# Reading side-chain swaps in a minibinder against a DUF3644 protein

A lone tryptophan, with its broad double ring, is the most distinctive residue of a largely helical site on the target, a DUF3644 domain-containing protein from Acetobacter.

Target sequence: MTSNAMTNMRLSIGDLTNRPNRAVVQIYTAIELVLKARLFEEHWSLVVAKNPDKDKFDAGDFVSVAFDEACKRLDIVVKDPVPSNAKMSFDALRKIRNKIVHFYTEDMIGDPQVVNNTREVLKEAWNHLHGVIDVTWSKHFHLFKIEIERIESNSMFKR

Starting minibinder, 63 residues: LIFFLASGSSGRFSKVLKKFLKAAKSGDKDGVREILKEIENGDFTEEEKAIFLIFFLIFIFRQ

Every structure and outcome here is computed, and none has been measured. Each mutant is made from the best design so far, called the parent, and is judged against it.

## Mutant 1: L1I + G27F + R62L

If L1I + G27F + R62L is made, binding is predicted to be poorer. All three swaps put nonpolar side chains in binder loops. Neither parent nor mutant has a reliable placement on the target, so contacts cannot explain the result. The starting design remains the parent.

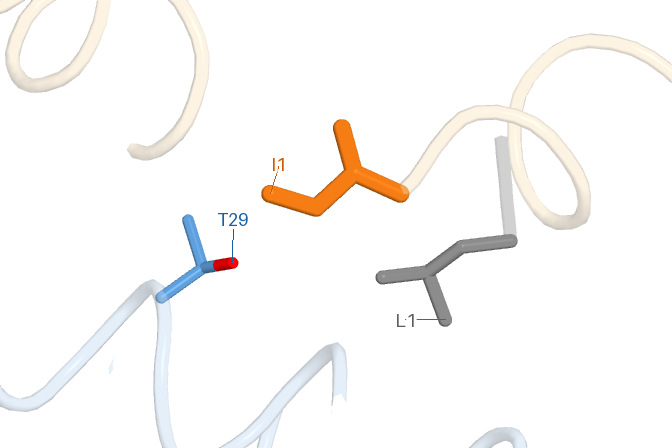
L1I near target Thr29, with the parent laid onto the mutant's pose; in close-ups the old side chain is gray, the new one orange and target residues blue. Throughout, dashed lines are the polar contacts of just the one model drawn; the text goes by what most predictions agree on, which may be fewer bonds.

## Mutant 2: L57Q

L57Q is evaluated for its effect on binding, and the computed call is unfavorable. Glutamine replaces a hydrocarbon side chain in binder helix 4 with a polar amide. Losing nonpolar surface may be the cost, although neither design docks convincingly. Leu57 stays.

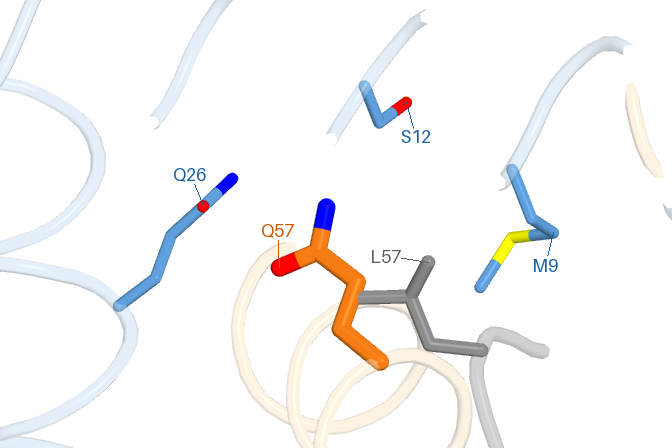
L57Q with target Met9, Ser12 and Gln26, the parent laid onto the mutant's pose.

## Mutant 3: L53Q

With the parent as the baseline, L53Q lowers predicted affinity. This is the same exchange one turn earlier in helix 4, again without trustworthy contacts. Residues four apart share a helical face, so the two results suggest that this face needs to be nonpolar. Leu53 stays.

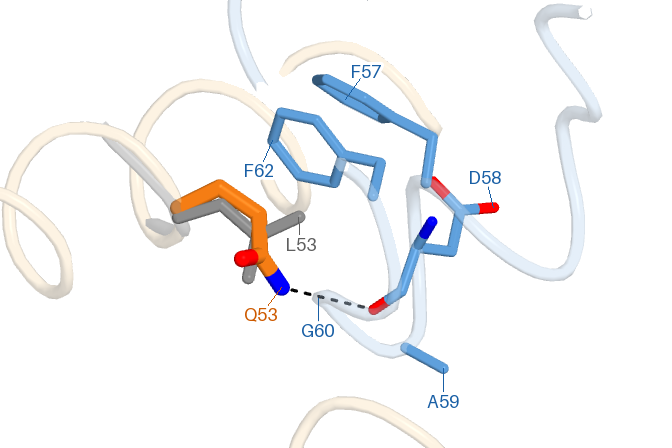
L53Q with target Phe57, Asp58 and Phe62, the parent laid onto the mutant's pose.

## Mutant 4: A50K + L53Q + F61W

For A50K + L53Q + F61W, the predicted verdict is an impaired binder. Helix 4 gains a charge alongside the glutamine, and the following loop gains a larger ring. The placement remains uncertain. Since L53Q is unfavorable alone, little can be concluded about its companions, and none is kept.

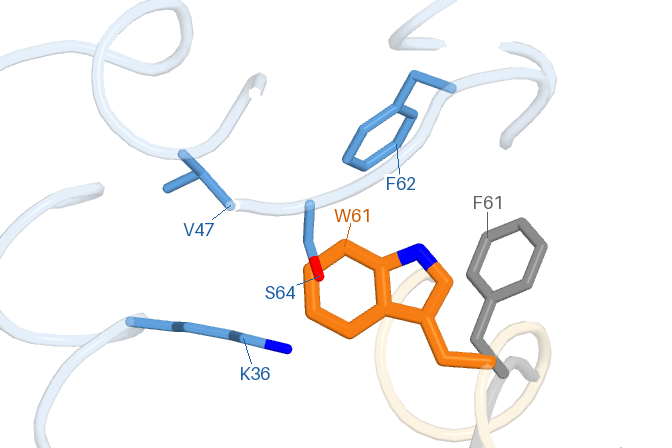
F61W with target Lys36, Val47, Phe62 and Ser64, the parent laid onto the mutant's pose.

## Mutant 5: L1M + L21I + L36S

If L1M + L21I + L36S is made, binding is expected to be better. The binder now takes up a definite position. Its Met1, in the opening loop, rests against target Ala37, Phe40, Glu41 and Phe144, while its Ile21, in helix 2, meets target Ile148 and Glu152. Ser36, in binder helix 3, has no lasting contact.

Flexible, unbranched methionine may fit between aromatic rings better than leucine, but no swap can be credited alone. This mutant becomes the parent.

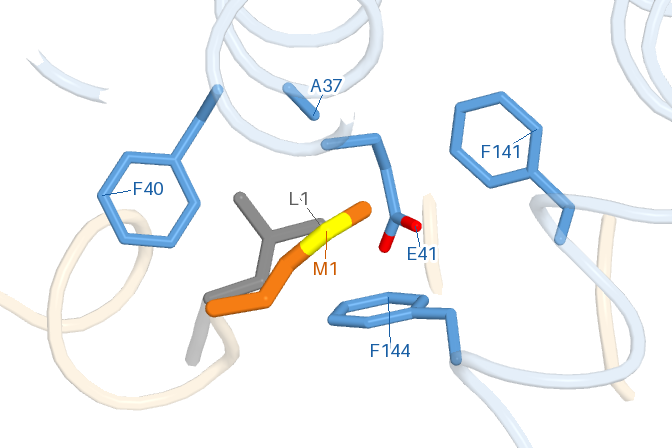
L1M with target Ala37, Phe40, Glu41, Phe141 and Phe144.

## Mutant 6: M1K

When M1K is evaluated, the predicted effect on binding is strongly unfavorable. The parent's Met1 lies in a mostly nonpolar patch around target Phe40 and Phe144, whereas the mutant has no dependable placement. Lysine is also long and flexible, but burying its charge probably costs more than target Glu41 could repay. Met1 stays.

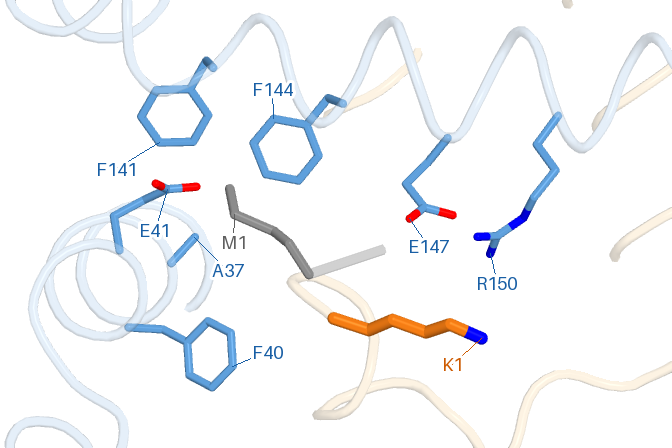
M1K with target residues including Phe40, Glu41, Phe141 and Phe144.

## Mutant 7: F4H

Relative to the parent, F4H sharply lowers modelled affinity. Phe4, in binder helix 1, leans on target Lys36 and Val47, and with histidine the docking becomes uncertain. A polar ring is plausibly a poor partner for valine and the hydrocarbon stem of lysine. The swap is dropped.

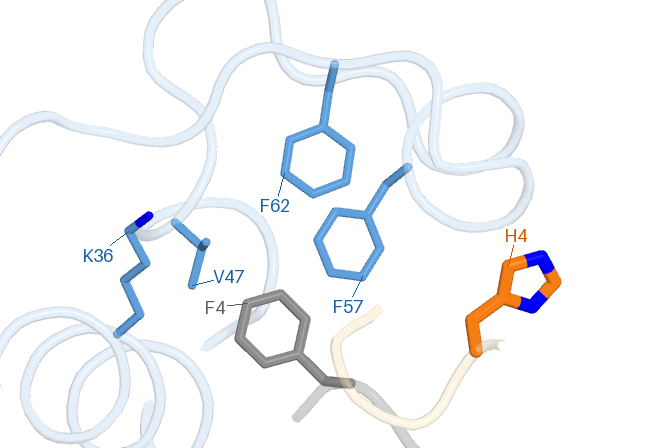
F4H with target Lys36, Val47, Phe57 and Phe62, the mutant laid onto the parent's pose.

## Mutant 8: F4L + F59V

The computed verdict on F4L + F59V is a roughly equivalent binder. Leu4 keeps none of the ring's steady contacts. In binder helix 4, Phe59 lies against target Lys145 and Ile148, while Val59 only grazes Ile148. Binder Ile2 also loses its contact with that isoleucine.

These losses do not explain the level outcome, but smaller nonpolar side chains appear tolerable at both positions. The parent is unchanged.

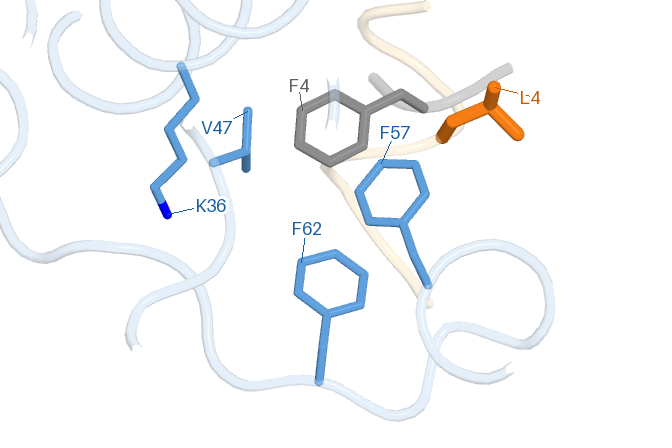
F4L with target Lys36, Val47, Phe57 and Phe62.

## Mutant 9: I51F + F59Y

If I51F + F59Y is made, poorer binding is predicted. In the parent's helix 4, Ile51 brushes target Leu33 and Phe59 meets target Lys145 and Ile148. The mutant cannot be placed reliably. Extra bulk at 51 or a hydroxyl at 59 could be responsible, and neither swap is kept.

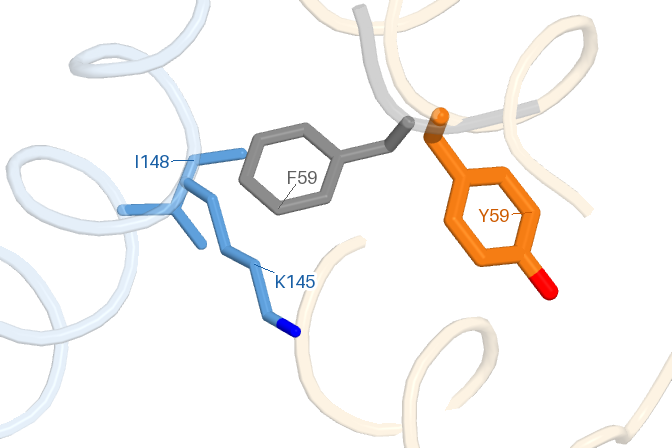
F59Y with target Lys145 and Ile148.

## Mutant 10: I21T + A50G

I21T + A50G is assessed for binding, and the computed call is strongly unfavorable. In the parent, Ile21 touches target Ile148 and Glu152, and Ala50 in helix 4 sits against target Thr29 and Ala30. The mutant has no clear binding position. Threonine reduces nonpolar surface, while glycine removes a methyl group and tends to loosen helices, so either could contribute. Both are discarded.

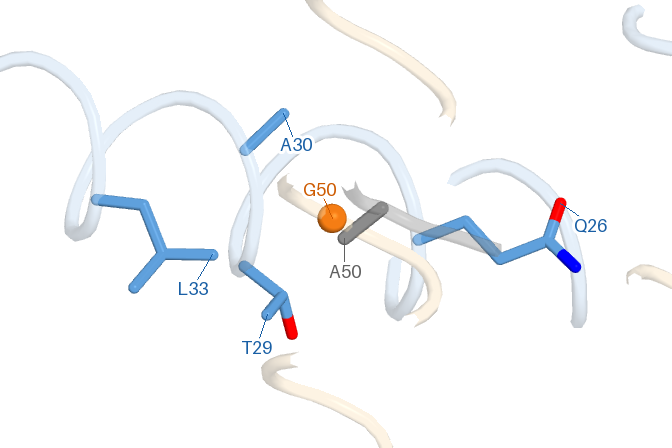
A50G with target Gln26, Thr29, Ala30 and Leu33.

## Mutant 11: L5D + R33E

Against the parent, L5D + R33E greatly lowers predicted affinity. Before the swaps, Leu5 in binder helix 1 presses on target Phe144, and Arg33 in helix 3 skims target Asn8 and Leu11. Afterward, no reliable complex emerges. A carboxylate against a nonpolar ring seems the likelier problem, though the charge reversal at 33 may matter too. The parent stands.

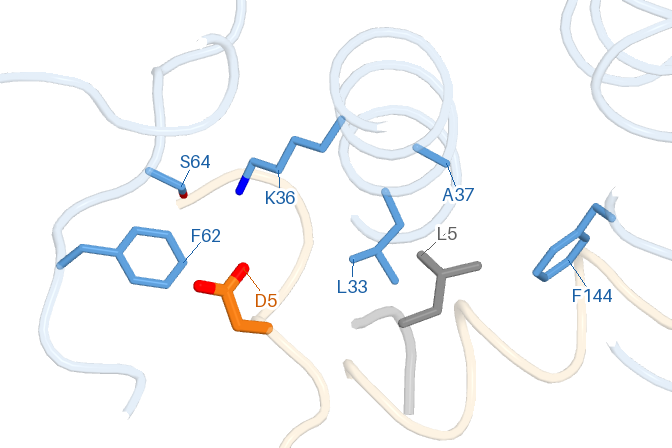
L5D with target Leu33, Lys36, Ala37 and Phe144, the mutant laid onto the parent's pose.

## Mutant 12: L5F + F61S

For L5F + F61S, the predicted verdict is a severely impaired binder. The parent's Leu5 meets target Phe144, and its loop residue Phe61 lies on target Met9 and His130. The mutant's placement is uncertain. Crowding at 5 or loss of the ring at 61 might explain this, but the pair cannot separate them. Neither is carried forward from this mutant.

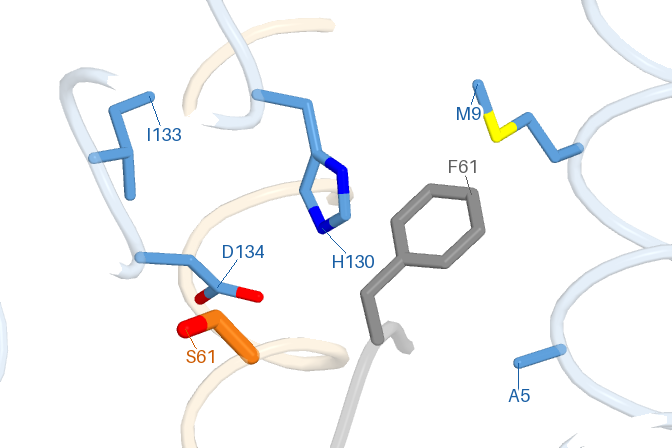
F61S with target Met9, His130 and Ile133, the mutant laid onto the parent's pose.

## Mutant 13: E46D

If E46D is made, binding is expected to be far better. Glu46, in binder helix 4, contacts target Val25, and Asp46 contacts both Val25 and Gln26. The charge is unchanged and the side chain is one methylene shorter, which may let the helix sit more snugly. So modest a contact change does not fully explain so large a gain. This mutant becomes the parent.

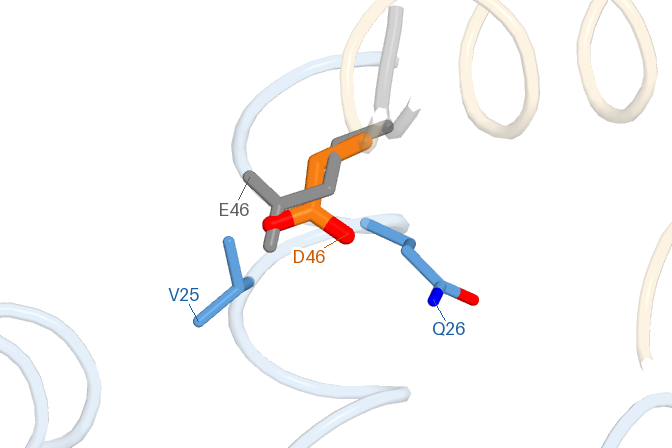
E46D with target Val25 and Gln26.

## Mutant 14: A6L + S14K

On evaluation, A6L + S14K receives a favorable binding prediction. In binder helix 1, Ala6 has no persistent contact, whereas Leu6 reaches target Phe157. In helix 2, Ser14 only grazes Phe157, whereas Lys14 lies along target Met156. Elsewhere, binder Ile21 regains target Ile148, and binder Leu5 loses target Ala37.

The longer side chains plausibly cover more of this nonpolar end of the target, though their shares of the gain are unknown. Both enter the parent.

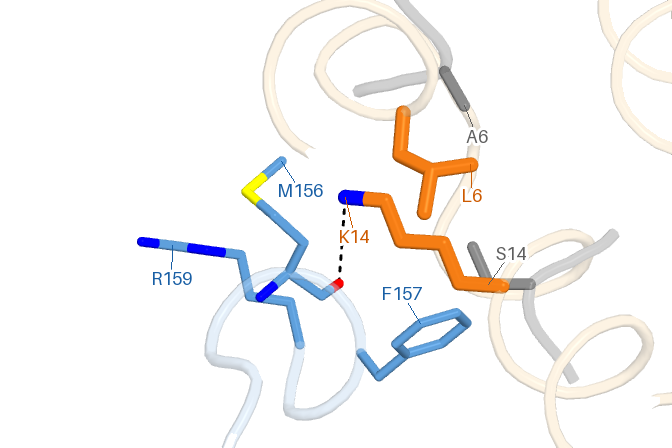
A6L + S14K with target Met156, Phe157 and Arg159.

## Mutant 15: Q63N

With the parent as the baseline, Q63N leaves predicted affinity about level. The binder's last residue goes from no stable contact to a light touch on target Met6, and binder Lys14 picks up target Phe157. Shortening an amide side chain in a terminal loop probably changes little. Gln63 stays.

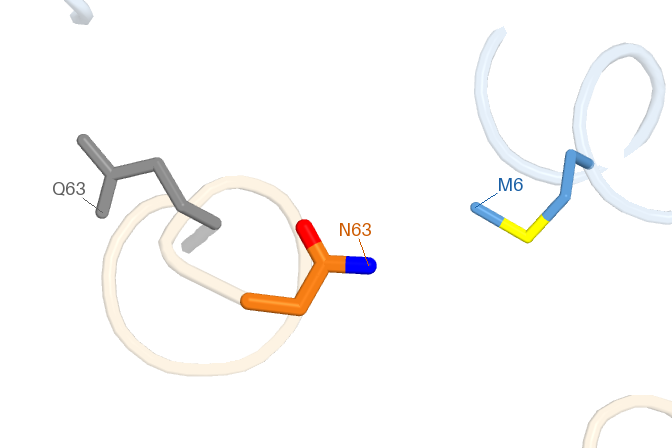
Q63N with target Met6.

## Mutant 16: F59L + F61S

The modelled verdict on F59L + F61S is an improved binder. Binder Phe59 contacts target Lys145, Ile148 and Glu149, and Leu59 retains only Ile148. Binder Phe61 rests on target His130, which Ser61 merely brushes. Meanwhile, binder Ile2 gains target Phe157, and binder Lys22 gains target Ile151.

Shedding bulk may let the binder settle better elsewhere. The result also points toward L5F as the trouble in mutant 12, although the backgrounds differ. Both swaps are carried forward.

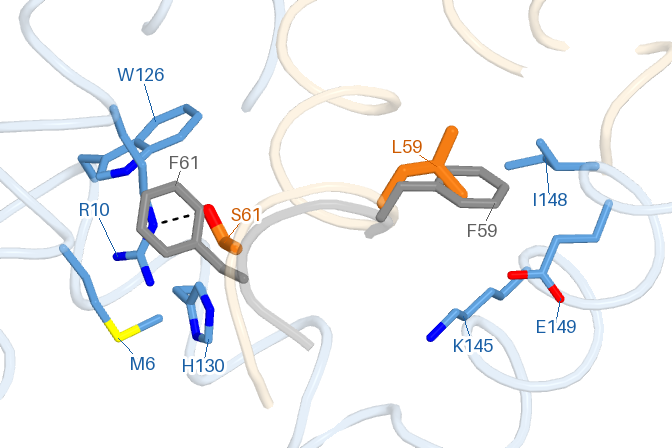
F59L + F61S with target residues including His130, Lys145, Ile148 and Glu149.

## Mutant 17: L6H

If L6H is made, binding is predicted to be poorer. Binder Leu6 sits against target Phe157, which His6 hardly reaches, and binder Ile2 loses target Glu147, Asn154 and Phe157. Binder Asp46 gains a salt bridge to target Arg22 and a hydrogen bond to target Gln26, but these apparently do not offset the lost packing. Leu6 stays.

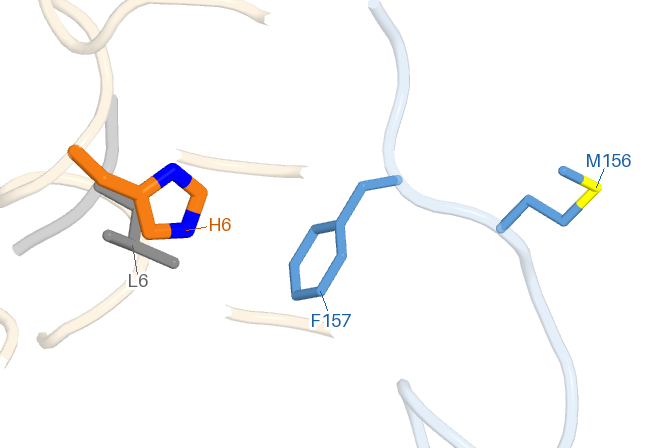
L6H with target Met156 and Phe157.

## The best design

Mutant 16 is the best overall, carrying L1M + A6L + S14K + L21I + L36S + E46D + F59L + F61S. It is predicted to bind far better than the start, and its interface is modelled with confidence.

Final sequence: MIFFLLSGSSGRFKKVLKKFIKAAKSGDKDGVREISKEIENGDFTDEEKAIFLIFFLILISRQ

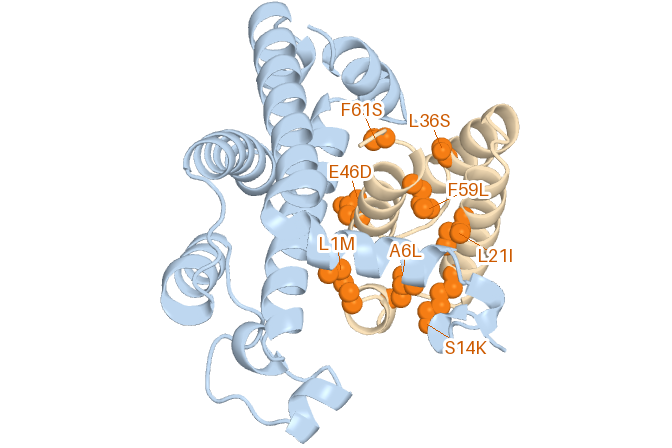
The whole final complex, with the target pale blue, the binder pale orange and side chains that differ from the start as orange spheres.

## What this target wants

The predictions favor a broad nonpolar interface. At the binder's amino end, they favor methionine at 1, which lies against target Ala37, Phe141 and Phe144 and makes a backbone hydrogen bond to target Glu41. Binder position 4 suits phenylalanine, against target Lys36 and Val47, with leucine apparently tolerated. Leucine is preferred at 5, against target Leu33 and Phe144, and at 6, against target Phe157. Binder Ile2, Leu17 and Ile21 also gather around Phe157.

In binder helix 4, the clearest preference is aspartate over glutamate at 46, beside target Val25. Small Ala50 fits against target Thr29 and Ala30, and Leu53 and Leu57 meet the site's tryptophan, Trp126. Binder Ile54, Phe55 and Ile58 extend the nonpolar face toward target Leu33, Phe144 and Ile148. Leucine at 59 and serine at 61 are favored as a pair.

The predictions disfavor lysine at binder position 1, histidine at 4 or 6, and glutamine at 53 or 57. Charge or extra bulk at 5, threonine at 21, glycine at 50, phenylalanine at 51 and tyrosine at 59 are also suspect, though each appears only alongside another swap. Overall, the models favor keeping the packed positions nonpolar and matching each side chain's size to the room available.